User: The target is ribosome-binding factor A from Atribacterota.

Target sequence: MKSYRSQRLAELIKREIATMVLSDAADPRIKRMTITHVNITPDLKIARIFVTFPGNKNEVEESFQALLKASRFIRSHISQNIRIRYMPEIEFIYDTSLEKAYQVIDLINQIGRKNGS

Starting nanobody (VHH), numbered sequentially along the chain: ELQLVESGGGLVQAGGSLTVSCAASGRTPDIDAMGWSRQAPGKERELVAGITRSGIALYADSVKGRFTISRDNAKNTLYLQMNSLKPEDTAMYYCAASPIYRFSTTKGLTFDYWGQGTQVTVSG

Backbone model:
């Protein structure tokens, strides 16, 4: 359950990262990043940023590797541009929503096959 | 309870190759991320490589090009092929797993479950 403060902080963080990614200074490999949502723990200590990247496996790997290398810079940018007393730890989460949908479909099929076994 | 058991560690000469593996067992329907970390005596544990269920892999800069992570989802087995080994690669290698593939800005890829480790020693 999210509080109003955590929801507002999540919106601010999402906006700041989007602004940074669209800037001309951003690494081209992360400019195609999509932030699907941001979740902040109720204690405001951890901000979870769900991301996707377009492209084939190699392109996704390159983009995510670039995000890993840029992560300290991103944290610093957020810290400088959002006035909060306590900067949360930033976690990037590779959004596997499509993969999870396929995993659920596969599980349903496995349950049917076990009953047939 | 998810259990992770590493094997394949040992002593190898510098420049040599070694494969370590990790068997995952137990009832965990949604492990999306697996990986390897290592810890040398007196040092902090460091990420070596991570891989998603669909095969998206990340590597530490120190091993990229020399190490290859892979997994066999049907056997619930994770592998690390280590080539061109250096004395600096000497460490306890830990298998790790997590329901989600996540990266902490201070700790890198992080995992929820850990094995007991397998020792890799590179002489030379």
């Amino acid at each position: 359950m999210k509080s109003y403060r955590s929801q507002r902080l999540a919106e601010l963080i999402k906006r700041e990262i989007a602004t940074m990614v669209l800037s001309d200074a951003a690494d081209p490999r992360i400019k195609r990043m999509t932030i699907t949502h941001v979740n902040i723990t109720p204690d405001l200590k951890i901000a979870r940023i769900f991301v996707t990247f377009p492209g084939n496996k190699n392109e996704v790997e390159e983009s995510f590797q670039a995000l890993l290398k840029a992560s300290r810079f991103i944290r610093s940018h957020i810290s400088q541009n959002i006035r909060i007393r306590y900067m949360p730890e930033i976690e990037f989460i590779y959004d596997t929503s499509l993969e999870k949908a396929y995993q659920v479909i596969d599980l349903i099929n496995q349950i049917g096959r076990k009953n047939g076994s | 309870e998810l259990q992770l058991v590493e094997s394949g560690g040992g002593l190898v000469q510098a420049g040599g190759s070694l494969t370590v593996s990790c068997a995952a067992s137990g009832r965990t329907p949604d492990i999306d991320a697996m990986g390897w970390s290592r810890q040398a005596p007196g040092k902090e544990r460091e990420l070596v490589a991570g891989i998603t269920r669909s095969g998206i892999a990340l590597y530490a800069d120190s091993v990229k090009g020399r190490f290859t992570i892979s997994r066999d989802n049907a056997k619930n087995t994770l592998y690390l092929q280590m080539n061109s080994l250096k004395p600096e690669d000497t460490a306890m290698y830990y298998c790790a797993a997590s329901p989600i593939y996540r990266f902490s800005t201070t700790k890198g890829l992080t995992f929820d479950y850990w094995g007991q480790g397998t020792q890799v020693t590179v002489s030379g």

Every structure and outcome here is a computed prediction, with no laboratory measurement behind it.

The first trial changes the binder's CDR2 with S54A. How does it fare?

Reply: It scores about level with the starting design, which remains the incumbent. The hydroxyl of binder S54 hydrogen-bonds to target E99. Alanine cannot make that bond and only grazes target K57, while binder T106 gains a contact with target R75. The bond to E99 appears dispensable.

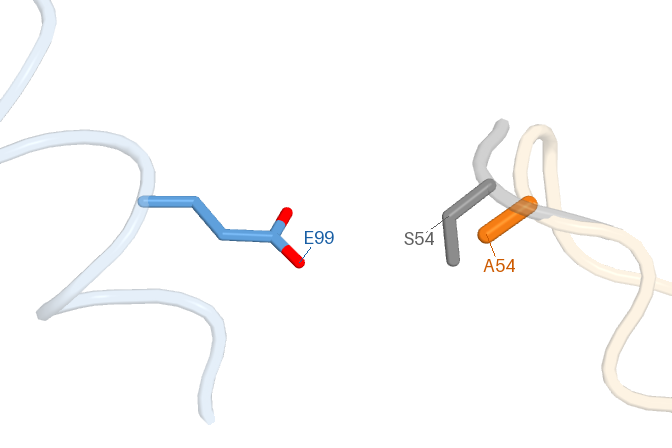
S54A is shown near target E99, with the old side chain in gray, the new one in orange and target residues in blue. Dashes in these pictures mark polar contacts in a single prediction; the description keeps to bonds found in a majority of the models.

User: What does F103N do in CDR3?

Reply: This change is expected to reduce affinity sharply, and it is dropped. Binder F103 rests against target L68, S71 and F92 and pairs its backbone with that of F92. With asparagine, the binder cannot be placed reliably, so there are no new contacts to interpret. A small polar amide is probably a poor match for this largely hydrophobic patch.

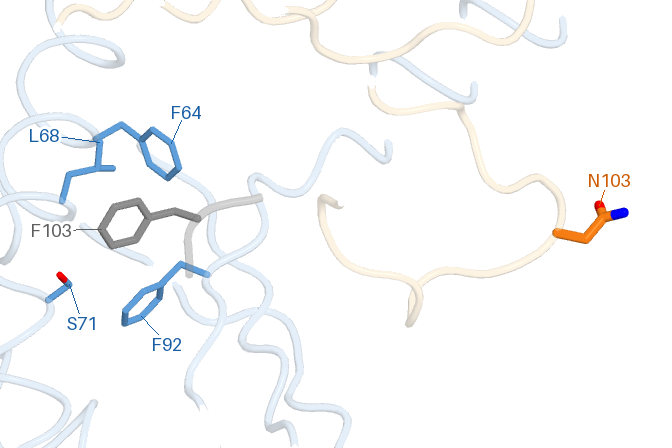
F103N is laid onto the earlier design's pose beside target F64, L68, S71 and F92.

User: And F103V, at the same position?

Reply: Predicted affinity is essentially unchanged, so F103 stays. Valine keeps the backbone bond to target F92 and the contact with L68, and trades packing against S71 and F92 for F64. This suggests that a smaller hydrophobic side chain can stand in for the aromatic ring.

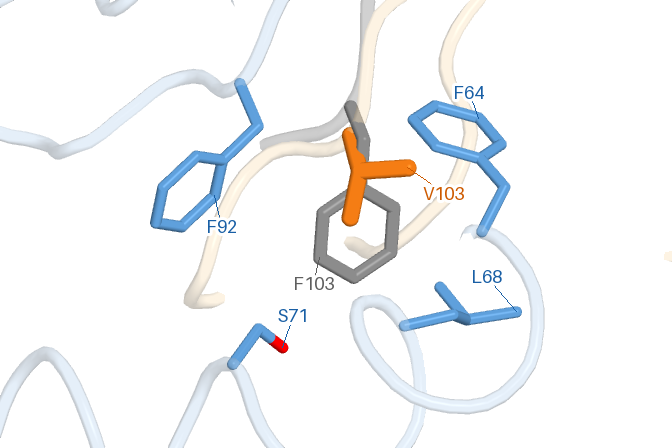
F103V is shown with target F64, L68, S71 and F92.

User: Further along CDR3, how does T105Y compare?

Reply: It scores on a par with the incumbent and is not kept. Binder T105 lies against target S71, I90 and F92 and hydrogen-bonds with E89 and I90. Tyrosine gives up the contacts with that strand and leans on the target's helix at S71, R72 and R75. The ring's new packing may offset the lost bonds.

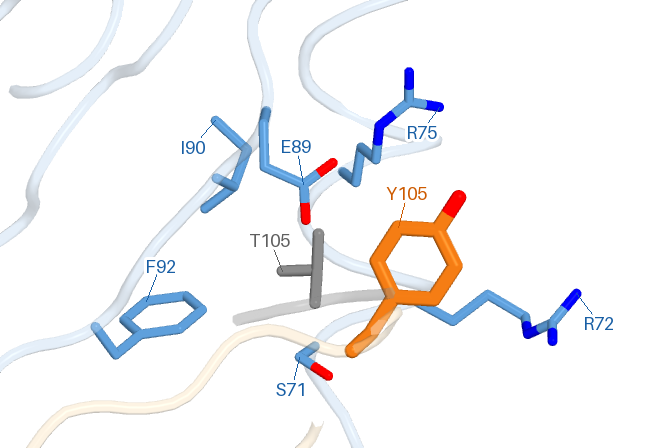
T105Y appears among target S71, R72, R75, E89, I90 and F92.

User: Back in CDR2, what about S54E?

Reply: No real shift in affinity is expected, and serine stays. Glutamate loses the hydrogen bond to target E99 and only brushes target K57, T96 and K100. Elsewhere, binder R102 gains a salt bridge with target E91, while binder Y101 stops packing against target Y94. As with alanine, losing the serine's bond has no evident net cost.

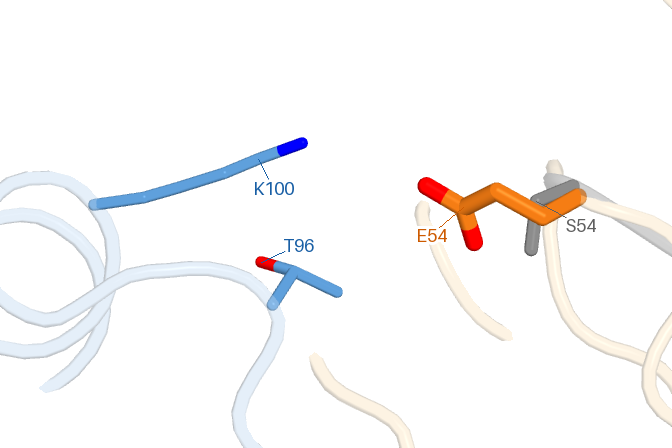
S54E is shown near target T96 and K100, with the old binder laid onto the new pose.

User: What happens with F103I in CDR3?

Reply: It scores above the starting design and becomes the incumbent. Isoleucine retains the backbone bond to target F92 and the contact with L68, gives up packing against S71 and F92, and reaches L67. Binder T106 also comes to rest against target R75. Isoleucine is branched like valine but one carbon larger, which may fit it to this hydrophobic patch better than either valine or a flat ring.

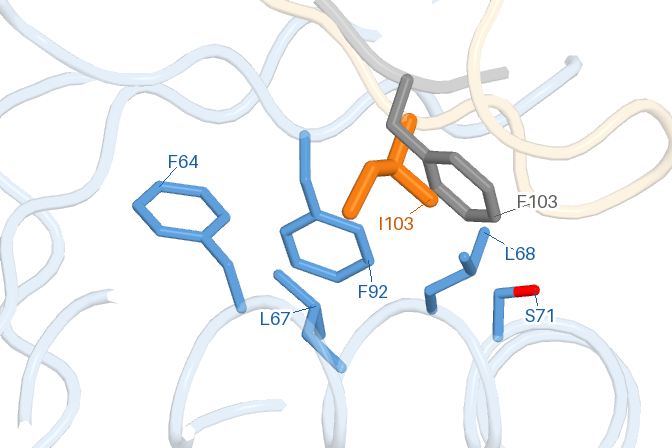
F103I is shown with target F64, L67, L68, S71 and F92.

User: With I103 in place, how does Y101F fare in the same loop?

Reply: The change is expected to enhance affinity and is carried forward with I103. In the preceding incumbent, binder Y101 packs against target Y94 and pairs with its backbone. Phenylalanine does both and also meets target F64, a contact that tyrosine makes in the starting design but lacks after F103I. Removing the hydroxyl plausibly lets the ring settle more comfortably among these aromatic neighbors.

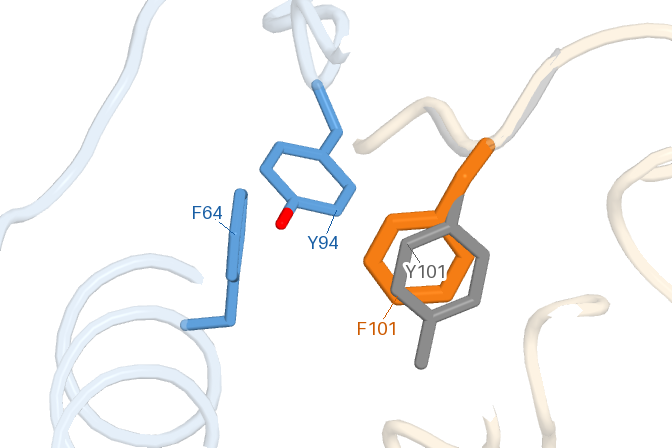
Y101F is drawn beside target F64 and Y94.

User: What is the effect of Y59L in CDR2?

Reply: The variant roughly ties with the incumbent, so Y59 is retained. Both tyrosine and leucine hydrogen-bond to target Q65 through the binder's backbone, which probably explains why the side chain matters little.

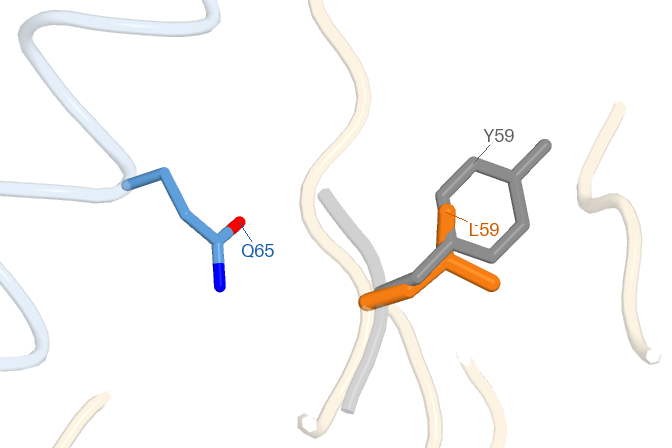
Y59L is shown next to target Q65.

User: How about T105Q in CDR3?

Reply: It scores below the incumbent and is set aside. Binder T105 here touches target S71, R75, I90 and F92 and hydrogen-bonds with E89 and I90. Glutamine bonds to R75 and E89 and keeps the backbone pairing with I90. However, it loses the packing against I90 and F92, the side-chain bond to I90 and its own backbone bond to E89.

Neighboring binder T106 also loses contacts with target R75 and E89. Since tyrosine sheds the strand contacts at 105 without penalty, albeit in an earlier design, this disturbance of the neighbor may be part of the cost.

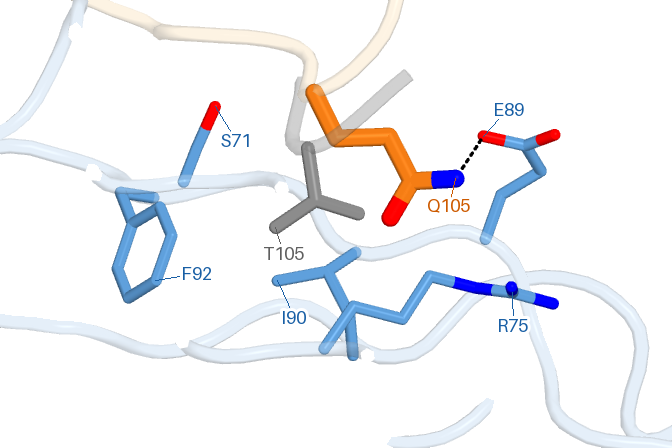
T105Q appears with target S71, R75, E89, I90 and F92.

User: What does A57K do in the binder's CDR2?

Reply: Expected affinity stays about the same, and alanine remains. Either residue makes a backbone hydrogen bond to target E61. Although lysine carries the opposite charge to that glutamate, no salt bridge appears in the model.

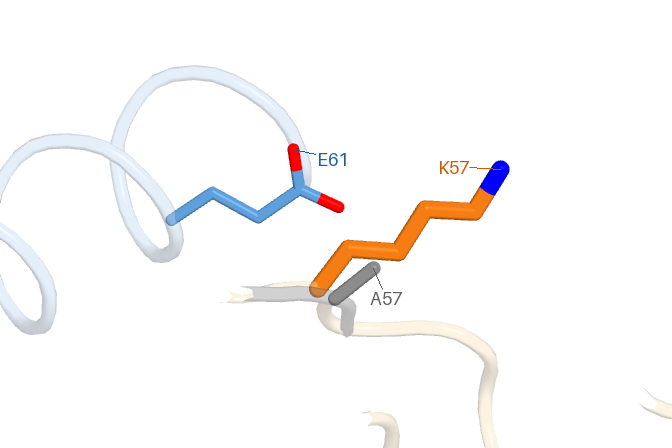
The binder's A57K is shown with target E61.

User: And G55W, in the same loop?

Reply: This trial comes out about even, leaving the incumbent in place. Binder G55 hydrogen-bonds through its backbone to target K57, and tryptophan does the same. The large ring is accommodated but finds no additional contact.

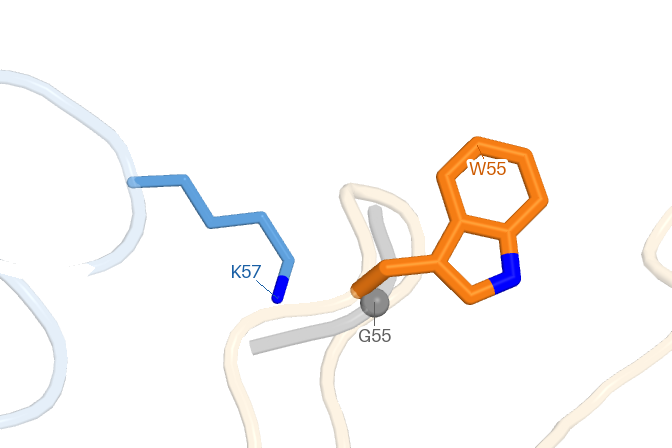
G55W is drawn near target K57.

User: Returning to CDR3, how does I103M compare?

Reply: Methionine is expected to reduce affinity, so I103 stays. It keeps isoleucine's contacts with target L67 and L68 and the backbone bond to F92, and adds packing against F64 and F92. Meanwhile, binder F101 loses its packing against target Y94. The longer, more flexible chain may unsettle that neighbor or cost more to hold in place, so touching more residues need not mean a better fit.

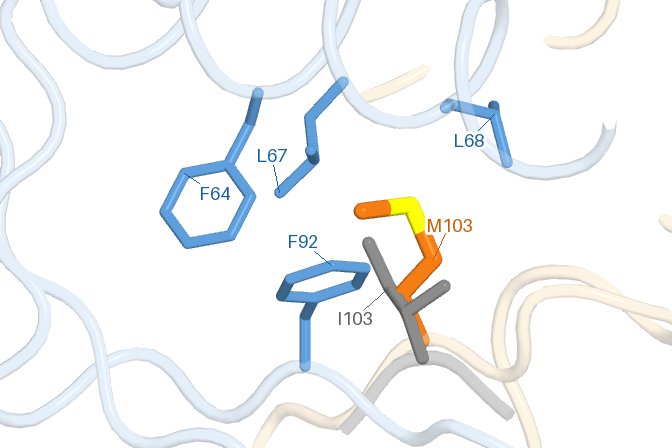
I103M is shown with target F64, L67, L68 and F92, with the old binder laid onto the new pose.

User: What about I100D, also in CDR3?

Reply: This variant scores above the incumbent and replaces it, so D100 joins F101 and I103. Aspartate lies against target I93, just as isoleucine does. The gains appear elsewhere: binder T52 meets target Y94, and binder S54 recovers its hydrogen bond to target E99. The change may subtly reseat the loops, but aspartate forms no salt bridge with the target, and its own contact does not explain the result.

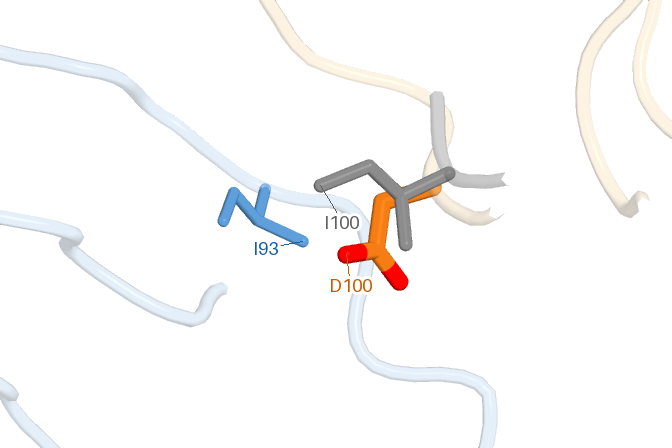
I100D is shown beside target I93.

User: Next door, how does F101I fare?

Reply: It scores below the incumbent, and phenylalanine is kept. Isoleucine still touches target F64 and Y94 and preserves the backbone pairing with Y94, but binder T52 loses its contact with that tyrosine. A flat ring probably fills the space by these aromatic residues better than a smaller, branched side chain does.

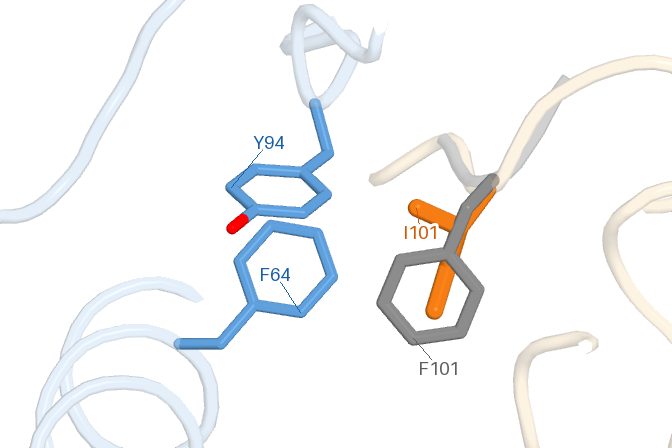
F101I appears with target F64 and Y94.

User: What is the outcome of I56H in CDR2?

Reply: Little difference in affinity is predicted, so I56 remains. Histidine covers the same target residues as isoleucine, K57, V60 and E61, and also reaches F64. Binder T52 gains a contact with target F64 too, while binder G55 loses its backbone bond to target K57. These gains and losses may cancel.

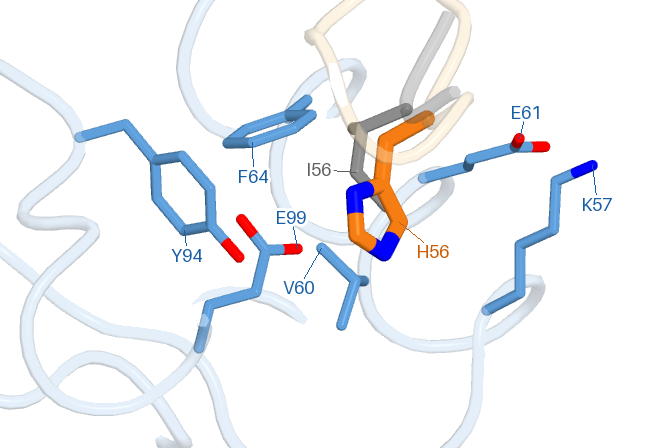
I56H is shown among target K57, V60, E61, F64, Y94 and E99.

User: How does T106K do in CDR3?

Reply: It scores about the same as the incumbent and is not adopted. Binder T106 sits against target R75 and E89, bonding to E89 through both backbone and side chain. Lysine loses the E89 contacts and stays against R75, bringing two positive charges close together. That looks unfavorable, and the contacts do not explain why it is tolerated.

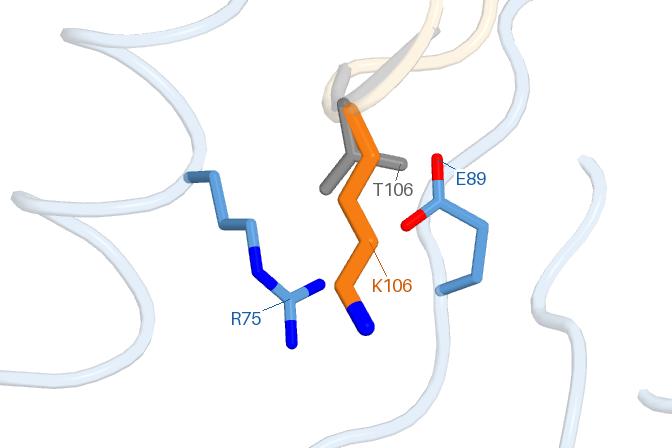
T106K is drawn with target R75 and E89.

User: And G55I in CDR2?

Reply: Predicted affinity holds steady, and glycine stays. The backbone hydrogen bond to target K57 gives way to packing against the same lysine, apparently an even exchange. Together with the tryptophan trial, this suggests that position 55 has room for bulk but gains little from it.

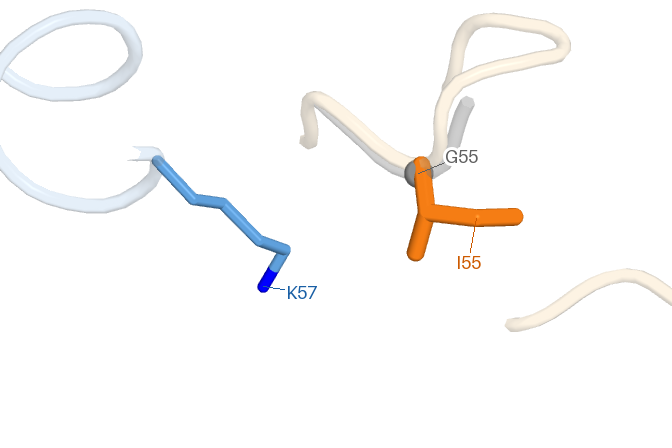
G55I is shown beside target K57.

User: Which design comes out best overall?

Reply: The design carrying I100D, Y101F and F103I scores far above the start, and its interface is predicted with confidence.

Its sequence is: ELQLVESGGGLVQAGGSLTVSCAASGRTPDIDAMGWSRQAPGKERELVAGITRSGIALYADSVKGRFTISRDNAKNTLYLQMNSLKPEDTAMYYCAASPDFRISTTKGLTFDYWGQGTQVTVSG

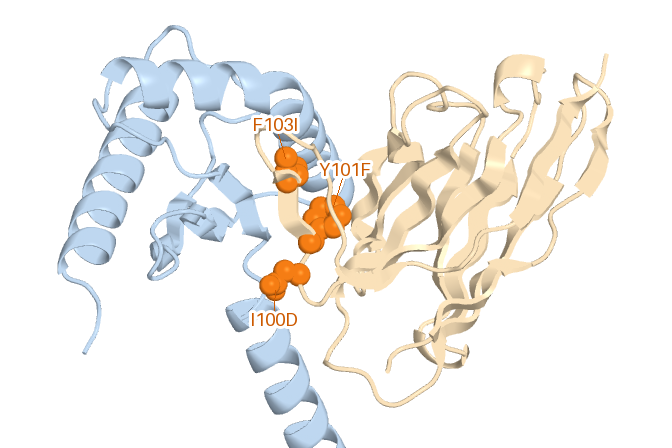
The whole final complex shows the target in pale blue and the binder in pale orange, with side chains that differ from the start as orange spheres.

User: What does this target want from a binder?

Reply: The predictions favor a CDR3 that runs along the target strand from E89 to Y94, with binder positions 101, 103 and 105 pairing backbone to backbone with target Y94, F92 and I90. At 103 they favor isoleucine, a branched hydrophobic side chain set against target L67 and L68. At 101 they favor phenylalanine against target F64 and Y94, ahead of both tyrosine and isoleucine. Aspartate is preferred to isoleucine at 100, for less clear reasons. Binder S104, T105 and T106 supply hydrogen bonds to target E89, although tyrosine at 105 and lysine at 106 are each tolerated.

CDR2 lies along the target helix, with binder I56 and L58 providing packing, and the framework's D61 forms a salt bridge with target K69. Binder L58 and D61 are never varied, so their importance is untested. The changes tried at binder positions 54, 55, 56, 57 and 59 make little predicted difference, perhaps partly because several of these residues meet the target through their backbone.

Above all, the predictions argue against polar asparagine at 103. They also disfavor methionine in place of isoleucine there, isoleucine at 101 and glutamine at 105. They favor hydrophobic side chains at 101 and 103 that are shaped to their own sites and leave their neighbors' contacts intact.